User: The target is a TfoX N-terminal domain-containing protein from a Thermoplasmata archaeon.

Target sequence: MKLYHEERMDPIREAFEADVLLMPDVFPRKMMGCPCYMAGNKMFATIEDDAIVITKLGEEDRETLMAEHDAGPFTHGTKVMSKWMKVPIEKEDDLDVILPFVVKSYEAAAKEYEAGR

Starting binder: MAKLLSKEEKKKLRKEMKELKKRLAEKFEKFGFDPDNASYYISMNIKLIIKRYDASEKEIEEAINQVPPEDRKTFLKILKEIFKELKKQ

Co-folded model of the target and the binder:
């Protein structure tokens, strides 16, 4: 099963990269065919299916995201990654609403990266 | 640490990045890179081109270290070609 749909999601990726790519130490990586975004070597987000997956949020922010932005736990087959928030994205403007959460995830990943250097 | 861009700043940045993506795609194709893998090298090149006056040598070195060793020379060659072209414009 293909997890990244270039025709539909490349416009979302372009907009997302305008938001995050210039932040310090942010690097794109390919993981399982999907764009993955690292602070150094610590992942903070990925693009999969029709969604942004935000991977380093605290519990309060995850609860807010689920309550206000149709987010849910990321699943891969039968595995549930309860701390990874999958947020459906239909169009580029939807990114602006969730960007503060992406930034919080980035900041957590960047802090871990700095601590491990 | 991270600064959010205004709506107008984002629009200008998206336009610049889209134009750079077109130019870089042609160069990576010319060197025979697989388009799927090249898309990640293109994103990294765009980052470095836009930050060219604000990036330290250490930041540039760390970005290059994310590129597989076998692709680094070509990655840098394309980056240098783009900088030369932008100077002429």

The structures and binding effects here all come from a model, and none has been measured.

What happens when the binder takes S43G, K51A and K58R?

Advisor: Binder S43 hydrogen-bonds to target E17, K51 rests against target L22, and K58 sits near the target's like-charged R117. The variant is computed to be strongly unfavorable, with no reliable bound pose. Glycine and alanine strip away contacting side chains, and glycine may loosen the second helix, but no swap can be blamed individually.

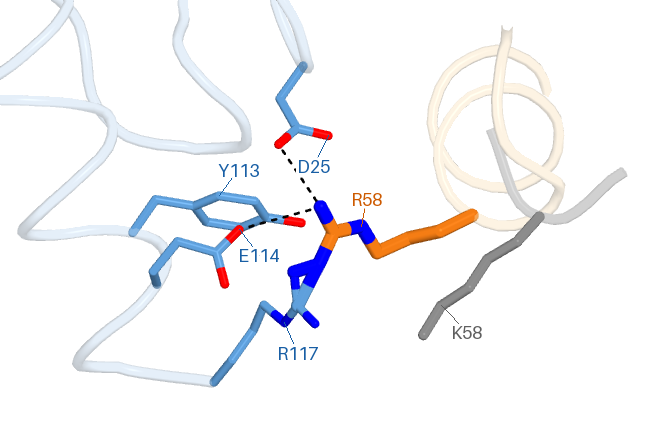
Binder K58R near target D25, Y113, E114 and R117, with the old side chain gray, the new one orange and target residues blue. Throughout, dashed lines are the polar contacts of just the one model drawn; the text follows the consensus of the predictions, so the two can differ.

User: What about K10H with Y40E?

Advisor: Binder K10 forms salt bridges with target D19 and D96, while Y40 lies across target P28, R29, K30 and P35. This pair is computed to be highly unfavorable, and the model cannot place the binder with confidence. Short, mostly uncharged histidine probably cannot sustain those bridges, though losing the tyrosine ring may also matter.

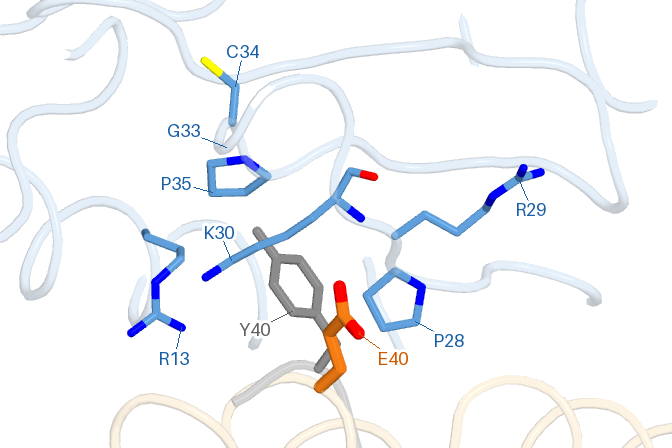
Binder Y40E with target R13, P28, R29, K30 and P35.

User: And K3L with K21R?

Advisor: Binder K3 has no lasting contact, and K21 leans on target E14 and pairs with its charge. The swaps are computed to be favorable, so this becomes the working design. R21 still touches target E14 but bridges to E17, despite the nearby positive R13. L3 finds no stable partner here, so arginine's reach into the acidic helix is the likelier explanation, although it is not tested alone.

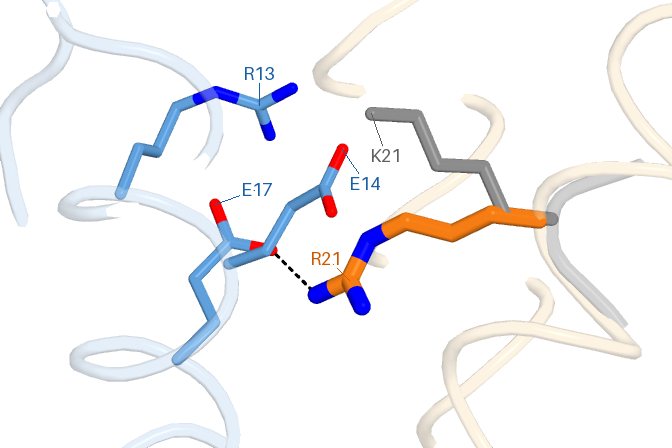
Binder K21R beside target R13, E14 and E17.

User: How do L13I, S39Q and A63G fare?

Advisor: Binder L13 nestles against target A18 and L22, S39 has no regular partner, and A63 grazes target F27. Against the working design, the set is computed to be unfavorable. I13 keeps only A18, Q39 just brushes target E14, and G63 loses touch. Binder K10 also loses its bridge to target D19, so the cost may come from a shifted fit.

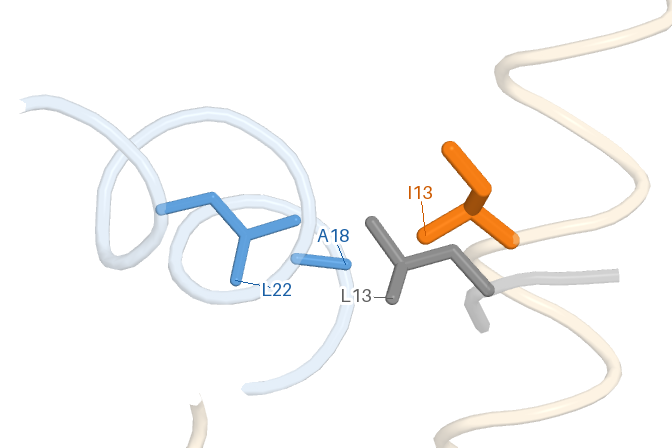
Binder L13I with target A18 and L22.

User: What do A2V, L4D and K10E do?

Advisor: Binder A2 and L4 have no consistent contacts in the working design, whereas K10 bridges target D19 and D96. The change is computed to be severely unfavorable, leaving no dependable pose. Glutamate at position 10 would face the target's acids, making repulsion a plausible cause, and the new aspartate adds further negative charge.

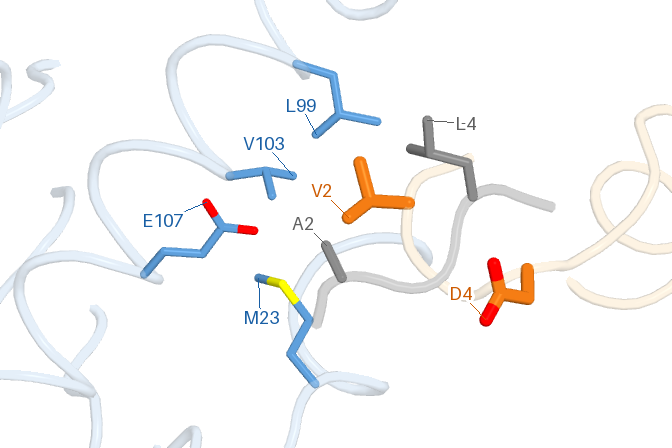
Binder A2V and L4D near target M23, L99, V103 and E107.

User: Suppose the swaps are L4Y, R14D and M17N.

Advisor: Binder L4 is unengaged, R14 touches target A15 and bridges to D19, and M17 covers target E17 and A18. Together they are computed to be very unfavorable, and no convincing complex forms. Aspartate probably clashes with the acidic surface, while asparagine would offer less nonpolar cover than methionine.

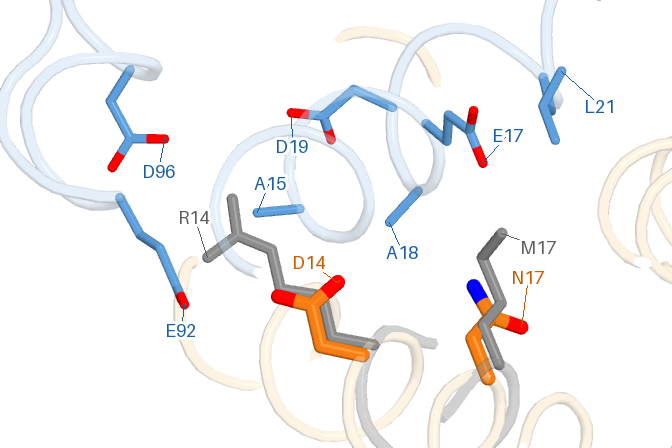
Binder R14D and M17N with target A15, E17, A18 and D19.

User: How about R14K, S39Q and Y40T?

Advisor: Binder R14 meets target A15 and D19, S39 is free, and Y40 now rests on target P28 and K30. This combination is computed to be favorable and becomes the working design. K14 lies against target A15 and A18 and bridges to E92. Q39 hydrogen-bonds to target R13 and touches K30, and T40 meets target P28 and R29.

Binder K47 and K51 also gain hydrogen bonds to the backbone of target L21 and L22, respectively. The smaller threonine may let the helix settle differently, but the credit is shared, and S39Q has already appeared in an unfavorable set.

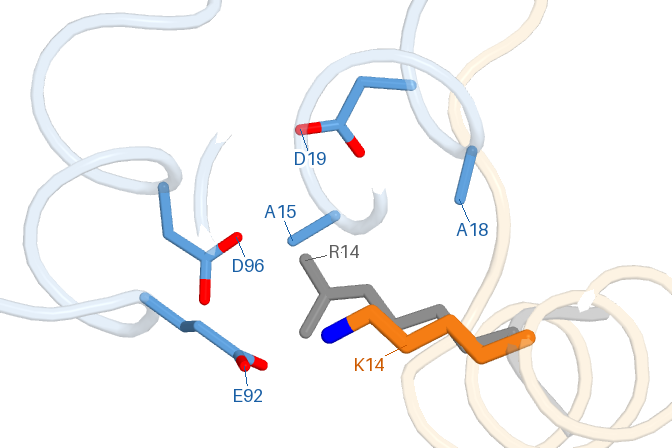
Binder R14K among target A15, A18, D19, E92 and D96.

User: What comes of M1G with K47L?

Advisor: Binder M1 only skims target E107. K47 lies along target L21 and L22 and hydrogen-bonds to the backbone of L21, M23 and V26. The pair is computed to be strongly unfavorable, without a trustworthy pose. Leucine's side chain cannot donate hydrogen bonds to backbone carbonyls, so losing the lysine is the likely cause.

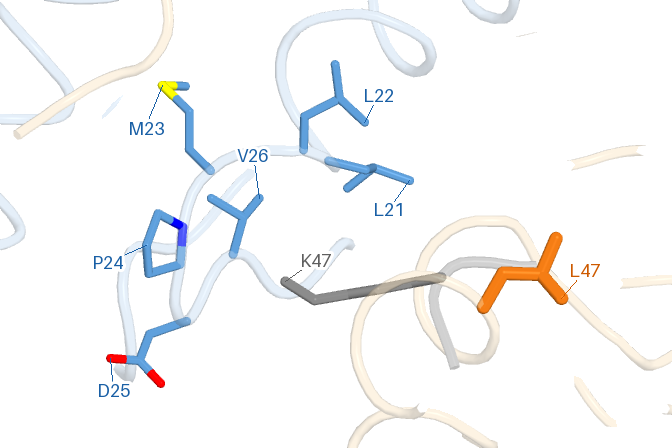
Binder K47L beside target L21 through V26.

User: And K10R with Q39E?

Advisor: Binder K10 pairs with target D19 and D96, and Q39 engages target R13 and K30. The result is computed to be heavily unfavorable. Yet R10 keeps its bridges and adds target A15, while E39 forms salt bridges with R13 and K30. Elsewhere, binder L13 leaves target L22 and R21 loses its bridge to target E14. The contacts do not explain so large a drop.

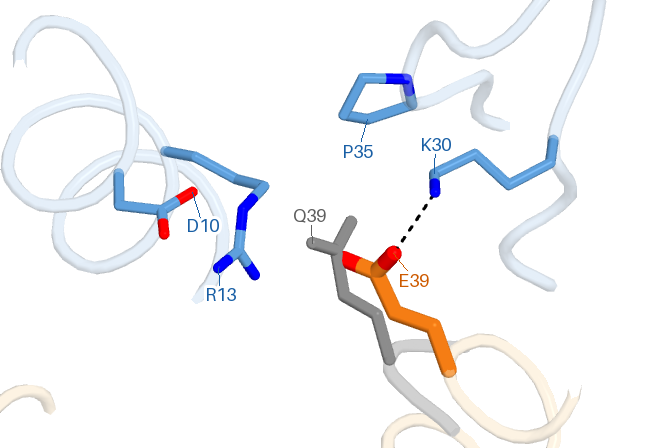
Binder Q39E with target D10, R13, K30 and P35.

User: What is the effect of L13I with E59K?

Advisor: Binder L13 touches target A18 and L22, and E59 hydrogen-bonds to the backbone of target D25, close to its negative side chain. This variant is computed to be about neutral and is not kept. I13 gives up L22, which binder M17 picks up, and K59 has no lasting contact. Relief of repulsion may offset the lost hydrogen bond.

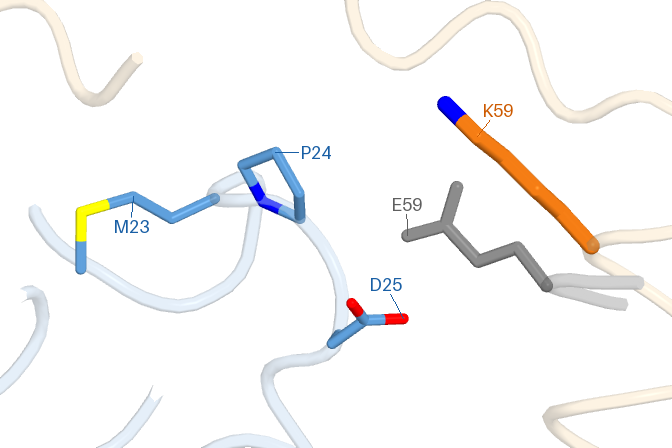
Binder E59K near target M23, P24 and D25.

User: What about M44W, K47F and I50W?

Advisor: Binder M44 sits on target F27 and P28, K47 bonds to the target backbone at L21, M23 and V26, and I50 touches target L22. These swaps are computed to be sharply unfavorable, and the binder's position becomes uncertain. The large rings may crowd the interface, and phenylalanine, like leucine, cannot replace lysine's hydrogen bonds.

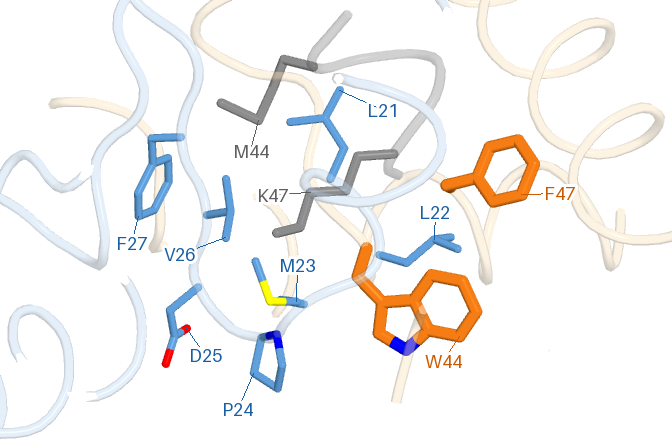
Binder K47F and M44W with target L21 through F27.

User: How do D36E, E62D and A63G compare?

Advisor: Binder D36 is near the like-charged target E6, while E62 and A63 rest on target F27. The trio is computed to be favorable, making it the working design. E36 now touches E6, D62 stays on F27 but nears target D25, and G63 only brushes F27. Binder L5 gains target L22, and R21 trades its bridge to target E14 for a backbone hydrogen bond. Smaller side chains may accommodate F27 better, but with like charges still close, the contacts explain the gain poorly.

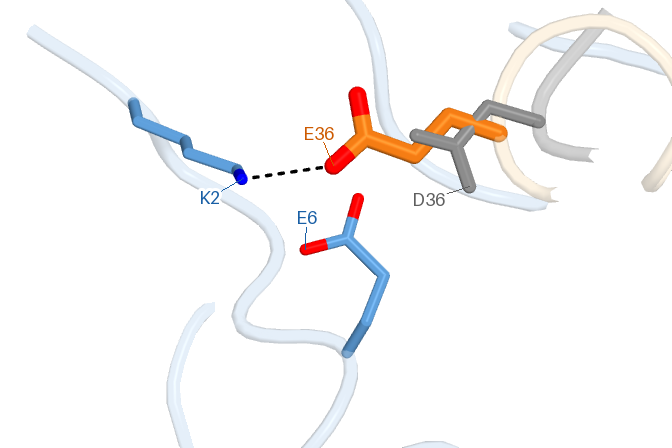
Binder D36E with target K2 and E6.

User: What happens with M44L, E59K and P69E?

Advisor: Binder M44 covers target F27 and P28. E59 now lies against target P24, D25 and F27, bonding to D25's backbone, and P69 has no regular partner. The variant is computed to be strongly unfavorable. L44 retains only P28, K59 hardly reaches D25, and E69 stays unengaged. E59K was tolerated earlier, but the glutamate now has more to lose, and uncovering F27 from both positions may be costly. Replacing the proline could also disturb the fold.

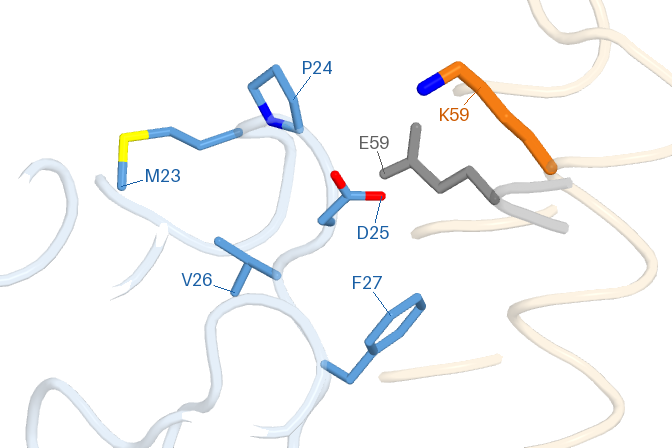
Binder E59K beside target M23 through F27.

User: And L13I, E16D and M44L?

Advisor: Binder L13 contacts target A18 and L22, E16 has no steady contact, and M44 spans target F27 and P28. Their net effect is computed to be roughly neutral, so the working design stays. I13 keeps its partners, D16 remains free, and L44 again loses F27. That loss seems tolerable here, perhaps because binder M17 gains target L21 and L22.

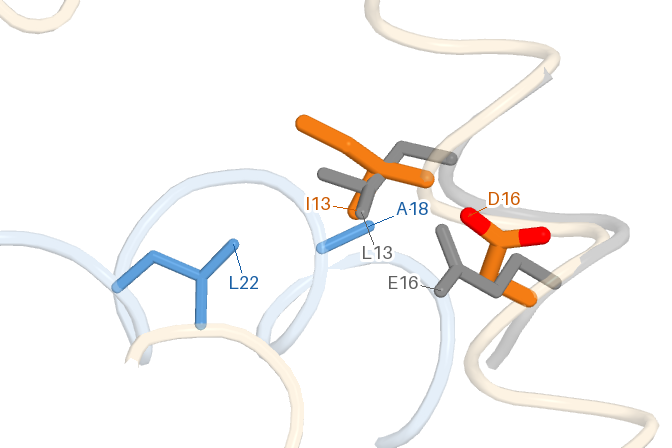
Binder L13I and E16D with target A18 and L22.

User: What do A2P, L5R and Y53P give?

Advisor: Binder L5 touches target L22, while A2 and Y53 make no persistent contact. This set is computed to be unfavorable. P2 meets target M23, R5 hydrogen-bonds to the backbone of target A18, and P53 stays off the target. The contacts offer no clear cause, though proline might strain the binder's loop after the second helix.

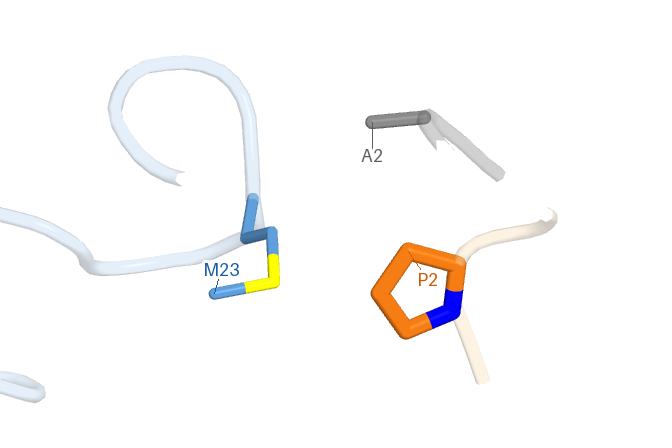
Binder A2P near target M23, with the old binder laid onto the new pose.

User: What about just A2P and L5R?

Advisor: Again, binder A2 starts free and L5 starts on target L22. The pair is computed to make little difference and is not carried forward. P2 grazes target M23 and V103, and R5 again bonds to target A18's backbone. This points to Y53P as the previous variant's liability, probably through the binder's shape.

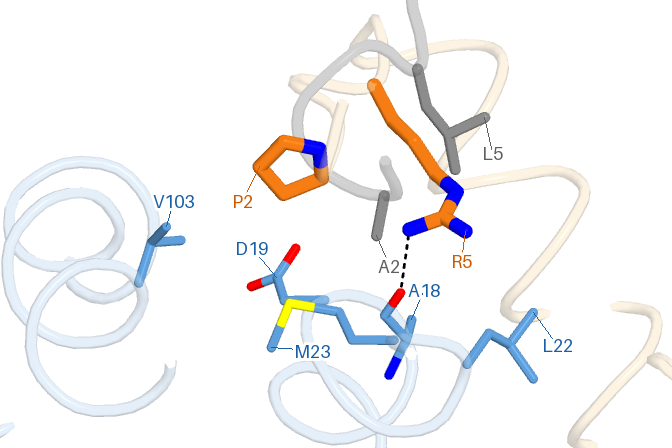
Binder L5R and A2P with target A18, D19, L22, M23 and V103.

User: How does M44L fare with Q66T?

Advisor: Binder M44 rests on target F27 and P28, and Q66 touches F27 and hydrogen-bonds to the backbone of target G40. The change is computed to be highly unfavorable, with no credible pose. Since M44L was tolerated once, suspicion falls on the short, branched threonine, or on weakening both positions around F27 together.

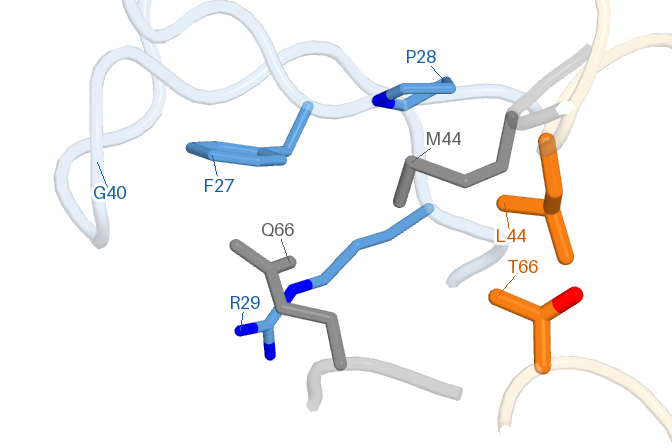
Binder M44L and Q66T with target F27, P28, R29 and G40.

User: Which design is best overall?

Advisor: It is the working design carrying K3L, R14K, K21R, D36E, S39Q, Y40T, E62D and A63G. It is computed to be far more favorable than the start, with a confidently predicted interface.

Final sequence: MALLLSKEEKKKLKKEMKELRKRLAEKFEKFGFDPENAQTYISMNIKLIIKRYDASEKEIEDGINQVPPEDRKTFLKILKEIFKELKKQ

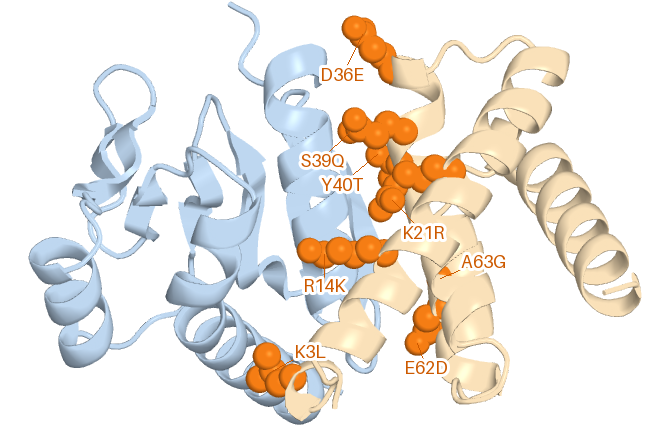
The final complex, with the target pale blue, the binder pale orange and side chains that differ from the start as orange spheres.

User: What does this target want from a binder?

Advisor: The predictions favor positive side chains facing its acidic surface: binder K10 at target D19 and D96, lysine at binder position 14, and binder R21 at target E17. They also favor binder K47 and K51 bonding to the target backbone between L21 and V26.

Nonpolar binder residues L5, L13, M17 and I50 cover the target's A18 and L22 patch, and L3 ends up on target L99 and V103. Neutral, polar Q39, T40 and S43 suit target R13, R29 and E17, respectively. Binder M44, E59, D62 and Q66 surround target F27.

Most swaps come in groups, so the cautions are inferences. The predictions argue against acids at binder positions 10 and 14, a nonpolar residue at 47, several bulky rings on the second helix, proline at 53, and pairing M44L with the loss of E59 or Q66.